Designing an antibody Fv against interleukin-6 receptor subunit beta-like

Target, interleukin-6 receptor subunit beta-like (possibly a single domain): MLKLQFWLVQALVIFLTAESLGELLEPCGYISPESPVVQRGSNFTAVCVLKEKCMDYFHVNASYIVWKTNHFAVPKEQYAIVNRTASSVTFTNVGSLNVQLTCNILTYGQIEQNVYGINILSG

Starting Fv: VH: EVKLVESGGGLVQPGGSLRLACATSGFTFSDYNMSWVRQPPGKALEWLGFILRELYHETTEYSASVKGRFTISRDNSQSSLYLQMNTLRAEDSATYYCARGAKYILGLLEYWGQGTLVTVSA VL: DIVMTQSPSSLAVSAGEKVTMNCKSSQSLLNEDSGLNSLAWYQQKPGQSPKLLIYWASTRHSGVPDRFTGSGSGTDFALTISSVQAEDLAVYYCKQYMKQLTFGGGTKLEIK

A model of the two together, with the target as the first chain:
């Protein structure tokens, strides 16, 4: 009698946990370029583009994007809002480092959703 | 013990300015989003805006009723929140509360100060 | 903006009675991915600042007595007090956090 109910409850729990991790469903957007190799001392710009479906669902736009390197927020002075769907971030005089760059979006009711992540290699 | 104490309220003429402060203790201030909320005497609560925690680059948002006139700022080294109010109007008369946001739920106001009264009168 | 409408605006009951007050939003507060409703209830006793009672429509905040129950989903929500006590004299506000925050007009509860 309750086997279907148990399965539905299990699916809901899995769905809720995946939603809190931000990885079960397709990404809310992407970062371009995806696999950058940056020369030491050069400048680097990345663009995060949100999907319309995600913006509509969370009632947000590119002004809610937070850029992070290795889980730390990038200074806001390095951001630019390209348009309603996209934000750019610029790093100048890149040193020798291997950093994870993430695009995240602040959503009401839940502090943050990871949109996309890339690794930046500099040589 | 989480503690929030507002100060700086008082009587001010229309068109004037006033700066409110919220001194906090009992928690790591820089880890929390902070909001200002007001309540005119005998009336409902009205959210005015927030300032996000240090991790989110202290991004601010304002309600339409105060955007352009009020500025929220914070000093993490002093564990203090501020509200700069400019071009004050009679309808800005209210008790002003600071509130600490829940750490993991944007928009949930967990702890409140006792409020400071602002009266805008000719 | 999401408009929050509370009803009734006031009510009076005897101690020990059950009360239900309602909150209606102009837009759905249900996040369909999480199944969570971005609705909170606050209690404001006379001369005091607001106190968080309920969040996610039905989750009690720490220290809130079991007699307070939140319910509802989407656009229609309720706060129920199963056996009202003298210290429950207050104005009760619902608040949405699906977007920029808005409060309802409040329901004033008086004890006869």
């Amino acid at each position: 009698m309750l086997k279907l109910q148990f399965w539905l409850v299990q699916a809901l729990v899995i769905f809720l946990t995946a939603e809190s991790l931000g990885e079960l469903l397709e990404p809310c957007g992407y970062i371009s370029p995806e696999s950058p190799v940056v020369q030491r001392g050069s400048n680097f710009t990345a663009v995060c583009v949100l999907k319309e479906k995600c913006m509509d669902y969370f009632h947000v736009n590119a002004s809610y994007i937070v850029w992070k390197t290795n889980h730390f927020a990038v200074p806001k002075e390095q951001y630019a809002i390209v348009n309603r769907t996209a934000s750019s971030v610029t790093f100048t005089n890149v040193g020798s480092l291997n950093v994870q760059l993430t695009c995240n979006i602040l959503t009401y009711g839940q502090i943050e959703q990871n949109v996309y992540g890339i690794n930046i290699l500099s040589g | 013990e989480v503690k929030l104490v507002e100060s700086g309220g008082g009587l001010v003429q229309p068109g004037g300015s006033l700066r409110l402060a919220c001194a906090t203790s009992g928690f790591t201030f820089s880890d929390y989003n902070m909001s200002w909320v007001r309540q005119p005497p005998g009336k409902a609560l009205e959210w005015l805006g927030f300032i996000l925690r240090e991790l989110y680059h202290e991004t601010t948002e304002y309600s339409a009723s105060v955007k352009g006139r009020f500025t929220i700022s914070r000093d993490n080294s002093q564990s203090s929140l501020y509200l700069q109010m400019n071009t004050l109007r009679a309808e800005d008369s209210a008790t002003y509360y600071c509130a600490r946001g829940a750490k993991y739920i944007l928009g949930l106001l967990e702890y409140w100060g006792q409020g400071t009264l602002v009266t805008v009168s000719a | 903006d999401i408009v929050m409408t509370q009803s009734p605006s006031s009510l009076a009951v005897s101690a020990g009675e059950k009360v239900t007050m309602n909150c209606k939003s102009s837009q759905s507060l249900l996040n369909e991915d999480s199944g969570l409703n971005s609705l909170a209830w606050y209690q404001q006793k006379p001369g005091q600042s607001p106190k968080l009672l309920i969040y996610w429509a039905s989750t009690r905040h720490s220290g809130v007595p079991d007699r307070f129950t939140g319910s509802g989903s989407g656009t229609d929500f309720a706060l129920t007090i199963s056996s009202v006590q003298a210290e429950d004299l207050a104005v009760y506000y619902c608040k949405q956090y699906m977007k920029q925050l808005t409060f309802g007009g409040g329901t004033k509860l008086e004890i006869k």

Binder residues carry HC (heavy chain) or LC (light chain), and unlabelled residues are the target's. Numbering is sequential along each chain. Structures and effects on binding all come from computation, not experiment.

The site is mostly loops. CDR-H3 and CDR-L3 meet the target around Tyr108 and Gly109, CDR-H2 reaches Val66 and Lys76, and the light chain touches Tyr57 and His59. Each round mutates the reference, the best design so far.

1. HC Y104F/L106Y and LC M98W alter both CDR3 loops. HC Tyr104 grazes Gln110 and Ile111, HC Leu106 lies against Thr107 and Tyr108 with a backbone hydrogen bond to Gly109, and LC Met98 touches His59. According to the prediction, this variant binds worse than the start, which remains the reference. No reliable pose emerges, so crowding by the larger rings is only a guess.

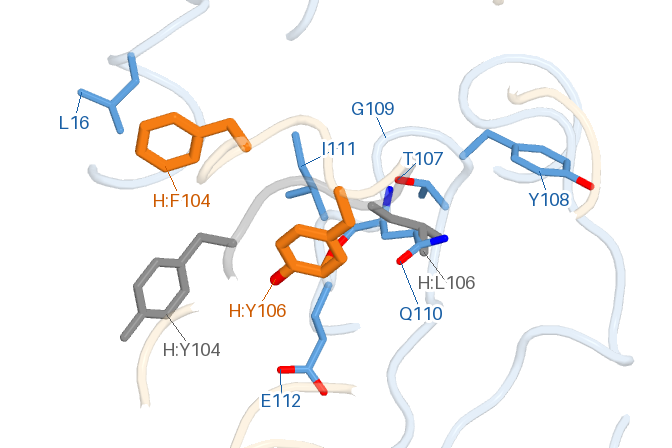
HC L106Y/Y104F near target Thr107 to Glu112, with old side chains gray, new ones orange and target residues blue. Only one of the repeated predictions is pictured each time, with dashes for its possible hydrogen bonds; the text goes by what most predictions agree on, which may be fewer bonds.

2. LC D33K replaces a CDR-L1 aspartate that touches and hydrogen-bonds to Tyr57. Were the binder to take it on, the expected result would be improved binding, so it is kept. The pose shifts: LC Lys33 bonds to Gln113, and CDR-H2 adds contacts with Tyr64, Tyr79 and Ile81. Removing the acid may let the Fv settle more favorably.

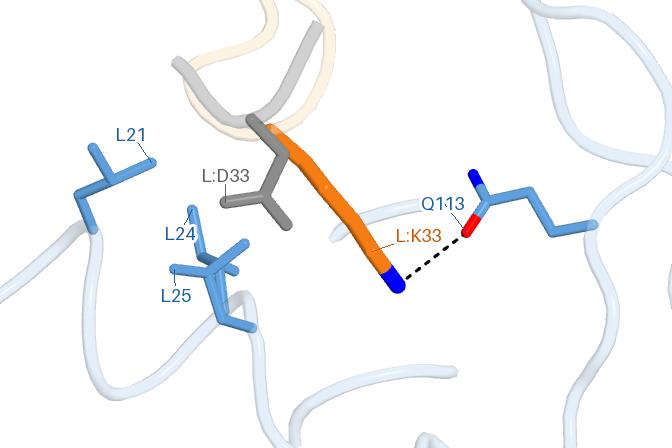
LC D33K near target Leu24 and Gln113, with the old binder laid onto the new pose.

3. HC Y104R and LC E32R/Y97T span three loops. HC Tyr104 brushes Gln110 to Glu112, LC Glu32 brushes Leu24 and Tyr57, and LC Tyr97 meets Gly109 through packing and a backbone bond. If these mutations are made, binding is predicted to be better, and the variant becomes the reference. LC Arg32 engages Leu24 and Tyr57, LC Thr97 keeps the backbone bond, and HC Ile105 and LC Ser38 reach Gln110, although LC Lys33 releases Gln113. A closer fit around Gln110 may explain the shared gain.

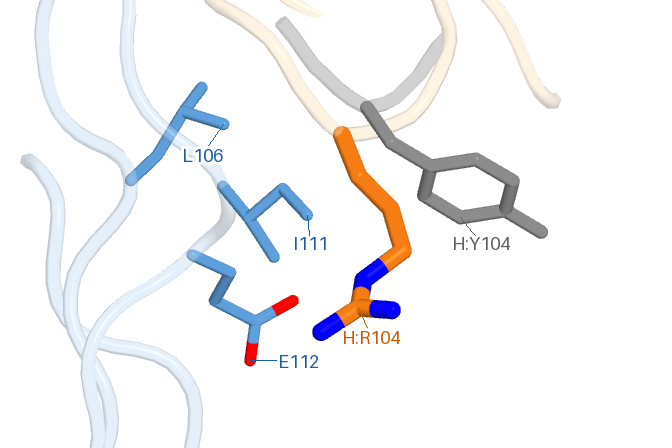
HC Y104R beside target Leu106, Ile111 and Glu112.

4. HC L52P/L106H and LC S38N/K99R change four contact residues. Both HC leucines rest against target Tyr64 and Leu106, LC Ser38 bonds to Gln110, and LC Lys99 touches His59. The bottom line is far poorer predicted binding, and the reference stands. Without a trustworthy pose, contacts cannot explain this, though a disrupted hydrophobic patch is plausible.

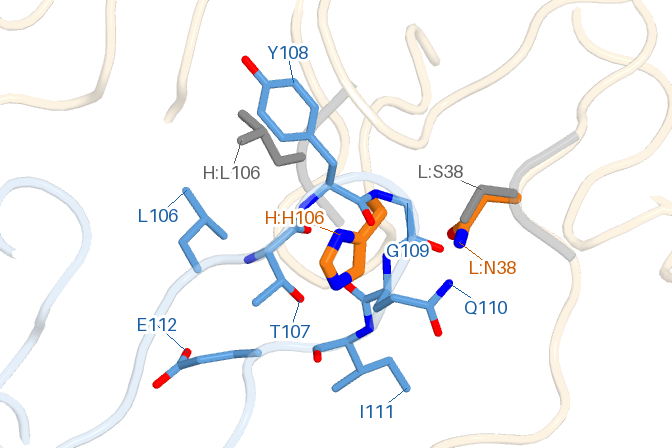
HC L106H and LC S38N near target Leu106 to Glu112, with the variant laid onto the earlier pose.

5. LC K33N replaces a lysine that now touches Phe58 and bonds to the Glu26 backbone. Its computed effect on binding is about neutral, so the lysine stays. LC Asn33 still touches Phe58, while LC Asn31 takes over the Gln110 bond from LC Ser38. This suggests that round 2 owed more to losing aspartate than to gaining a positive charge.

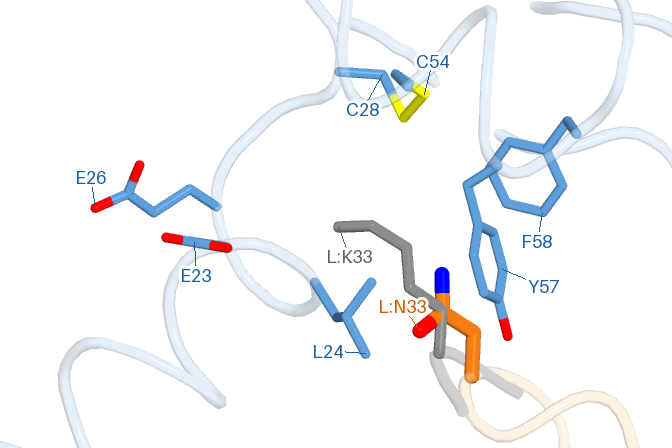
LC K33N near target Glu26, Tyr57 and Phe58.

6. HC L106F enlarges the CDR-H3 leucine nestled among target Tyr64, Leu106, Thr107 and Tyr108. The prediction has it binding worse than the reference, so it is dropped. The phenylalanine adds a backbone bond to Gln110 but loses Tyr64, and CDR-H2 trades contacts at Tyr64, Val66 and Lys76 for others. The ring probably fits less well and displaces its neighbors.

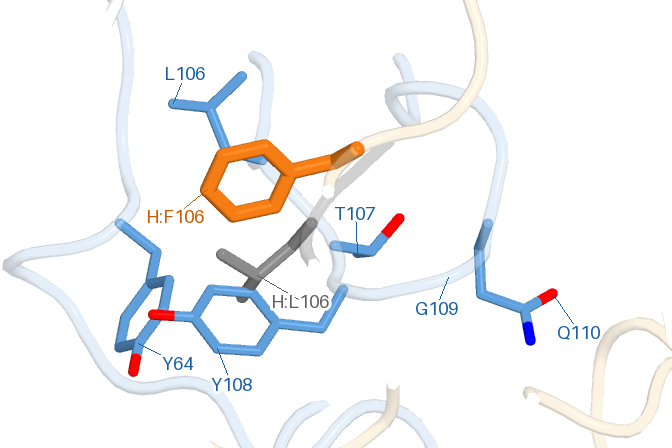
HC L106F among target Tyr64, Leu106 and Tyr108.

7. HC F50Y/L106M and LC T97Y surround one target loop. HC Phe50 and HC Leu106 press on Tyr108, and LC Thr97 pairs with the Gly109 backbone. Adopting them would bring a large loss of modelled binding, so none is kept. HC Tyr50 bonds to Tyr64 and Tyr108, HC Met106 retains the leucine's partners, and LC Tyr97 adds packing against Gly109. HC Ile105 loses Gln110, but the contacts hardly explain so large a drop.

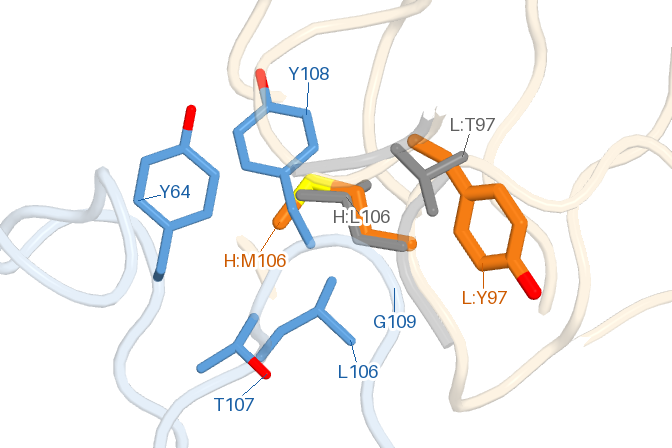
HC L106M and LC T97Y near target Tyr64, Tyr108 and Gly109.

8. LC S34Q/M98R/L101P replaces a serine bonded to Gln110, a methionine skimming His59 and Tyr108, and a leucine against Tyr108. With these made, binding is expected to be better, and all three carry forward. LC Gln34 lies along Gln110 and Ile111, bonding to the latter's backbone. LC Arg98 rests on Tyr57 and bonds to its backbone, while LC Pro101 only grazes Tyr108. Long polar side chains reaching the target backbone seem to outweigh the lost packing.

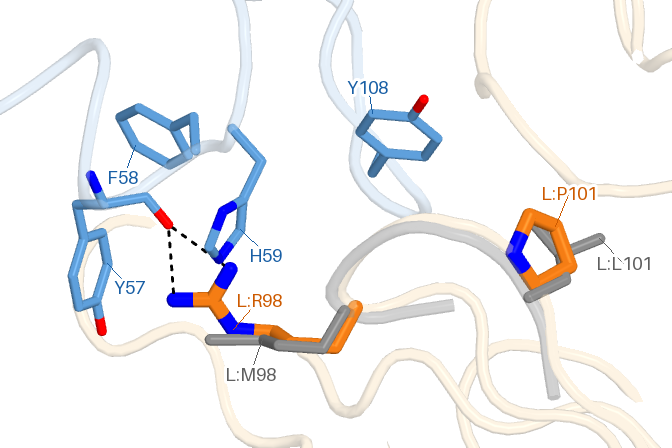
LC M98R/L101P near target Tyr57, His59 and Tyr108.

9. HC G101L adds a side chain at a CDR-H3 position with no lasting target contact. The upshot is poorer predicted binding, so glycine stays. The leucine finds no steady partner either, while LC Leu36 loses Ile111 and LC Lys33 gains Leu24. The cost is probably indirect, perhaps through loop shape.

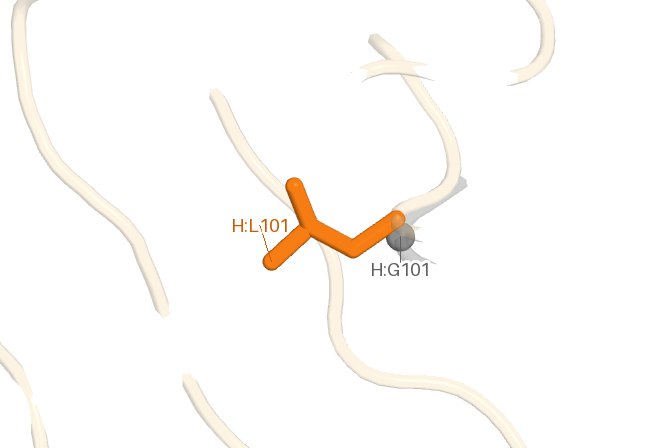
HC G101L, with no target residue close enough to draw.

10. HC E54Y/I105N and LC Q34I change side-chain character. HC Glu54 forms a salt bridge with Lys76, HC Ile105 covers Gly109 and Gln110, and LC Gln34 bonds to Ile111. The computed effect on binding is strongly negative, and the reference holds. HC Tyr54 bonds to Glu77 and HC Asn105 to Gly109, but the salt bridge, the Ile111 bond and some Gln110 packing disappear. Any of these losses could contribute.

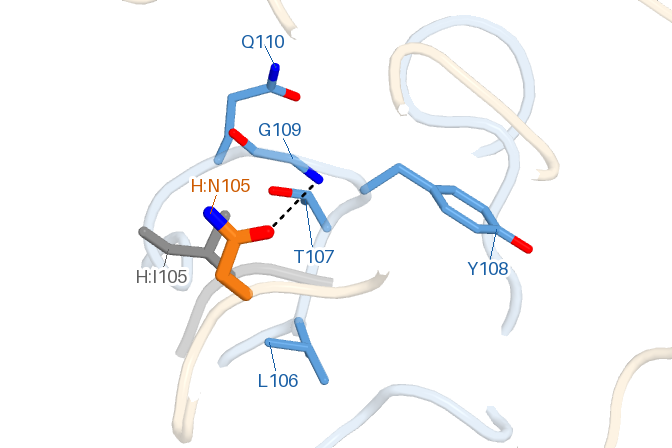
HC I105N beside target Tyr108, Gly109 and Gln110.

11. HC E54D/E58G and LC K33N/H61F come together. HC Glu54 pairs with Lys76, and LC Lys33 contacts Leu24, Glu26, Phe58 and Gln113, while HC Glu58 and LC His61 lack steady partners. The variant is predicted to bind better and becomes the reference. HC Asp54 preserves the salt bridge, LC Asn33 bonds to Gln110 and Gln113, and the other two remain uninvolved in steady contacts. HC His57 and HC Thr59 gain bonds to the target backbone. Since LC K33N alone was neutral earlier, a reseated CDR-H2 may matter, though no mutation is isolated.

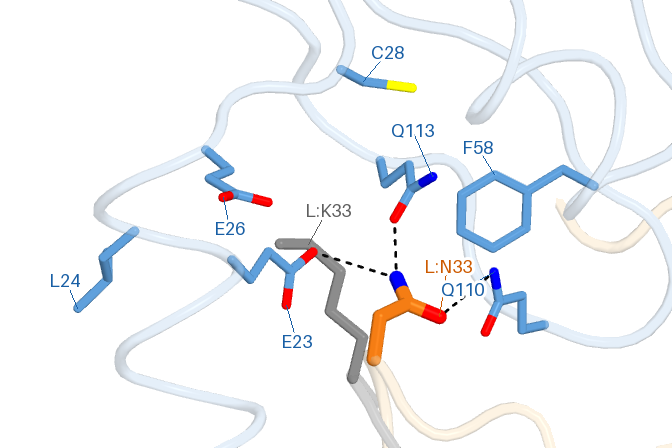
LC K33N near target Phe58, Gln110 and Gln113.

12. LC R98G removes the CDR-L3 side chain that holds Tyr57. Were the binder to take it on, predicted binding would fall, so arginine stays. LC Gly98 only skims His59 and Tyr108, and CDR-L1 loses bonds to Tyr57 and Gln110. The arginine appears both to grip the target and to steady the neighboring loop.

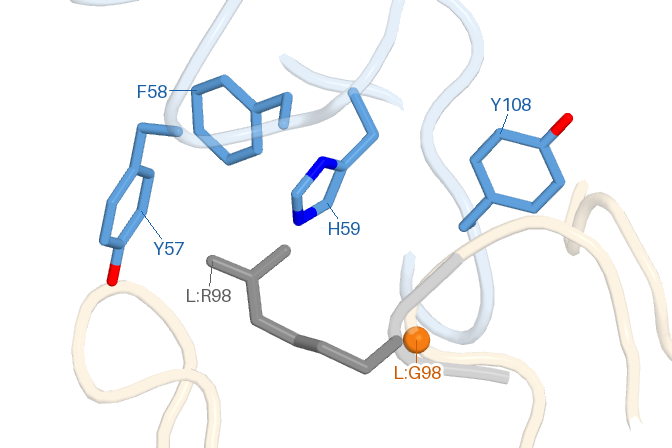
LC R98G near target Tyr57, His59 and Tyr108.

13. HC R104G and LC T97Y/K99G revisit the CDR3 loops. HC Arg104 pairs with the Glu112 backbone but sits near the like-charged Lys68, LC Thr97 bonds to Gly109, and LC Lys99 touches His59. If they are made, binding is expected to be poorer, so they are discarded. Both backbone bonds survive, but packing on His59 fades, HC Ile105 loses Gly109 and Gln110, and HC Leu106 loses its Thr107 bond. A looser CDR-H3 may outweigh any relief of repulsion.

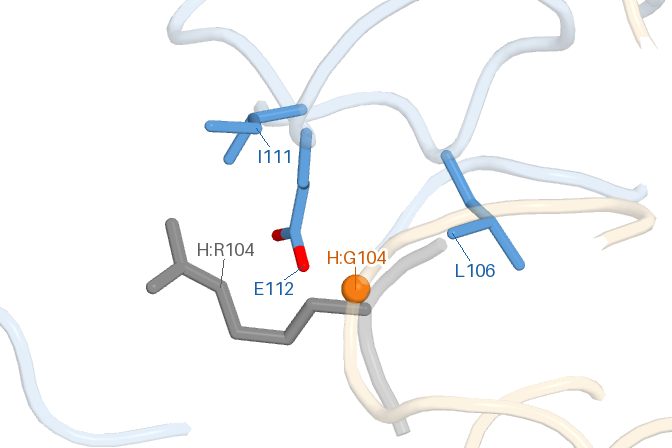
HC R104G beside target Leu106, Ile111 and Glu112.

14. LC R32E reverses the charge of a residue whose backbone bonds to Tyr57. The bottom line is essentially unchanged predicted binding, and the reference stays. LC Glu32 keeps that bond and adds another to Tyr57. Charge seems unimportant here, suggesting that the gain in round 3 came from the other mutations.

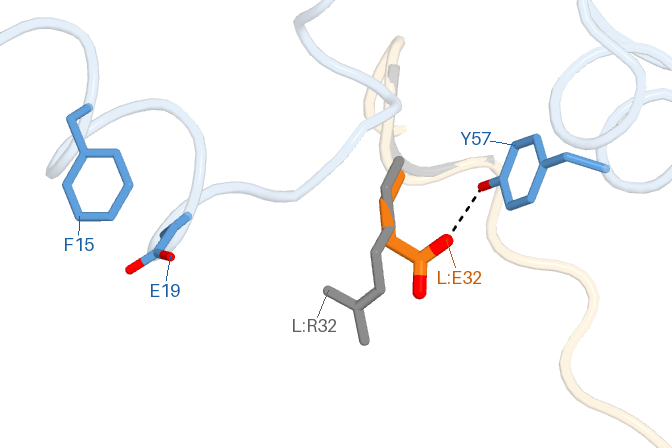
LC R32E near target Phe15, Glu19 and Tyr57.

The best design is the round 11 variant, predicted to bind far better than the start, with a confidently modelled interface. It carries HC E54D/E58G/Y104R and LC E32R/D33N/S34Q/H61F/Y97T/M98R/L101P.

Final Fv: VH: EVKLVESGGGLVQPGGSLRLACATSGFTFSDYNMSWVRQPPGKALEWLGFILRDLYHGTTEYSASVKGRFTISRDNSQSSLYLQMNTLRAEDSATYYCARGAKRILGLLEYWGQGTLVTVSA VL: DIVMTQSPSSLAVSAGEKVTMNCKSSQSLLNRNQGLNSLAWYQQKPGQSPKLLIYWASTRFSGVPDRFTGSGSGTDFALTISSVQAEDLAVYYCKQTRKQPTFGGGTKLEIK

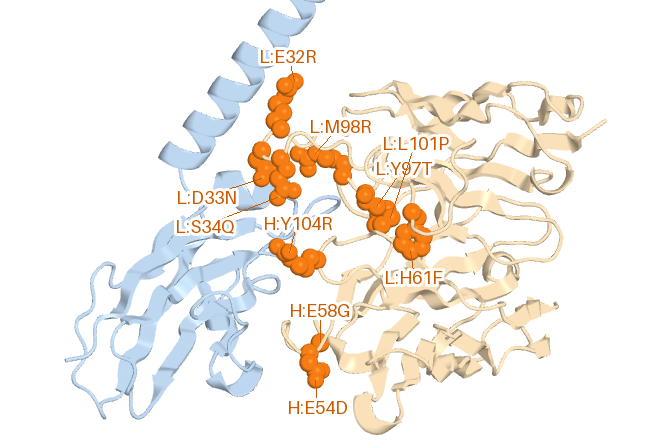
The final complex, with the target pale blue, the binder pale orange and side chains that differ from the start as orange spheres.

The predictions favor a binder that encloses the target loop from Leu106 to Glu112 with close packing and backbone hydrogen bonds. That means leucine at HC 106, supported by the hydrophobic HC Phe50, HC Leu52, HC Tyr56 and HC Ile105. On one flank, they favor arginine at LC 98 reaching Tyr57, and asparagine or lysine at LC 33. Evidence from combined mutations also points to an acid at HC 54 facing Lys76, glutamine at LC 34 and a compact threonine at LC 97. LC 32 accepts either charge.

They disfavor an aromatic ring at HC 106, bulk at HC 101, aspartate at LC 33 and glycine at LC 98. Extra hydrogen bonds are no guarantee of better predicted binding when the packing around the central loop suffers.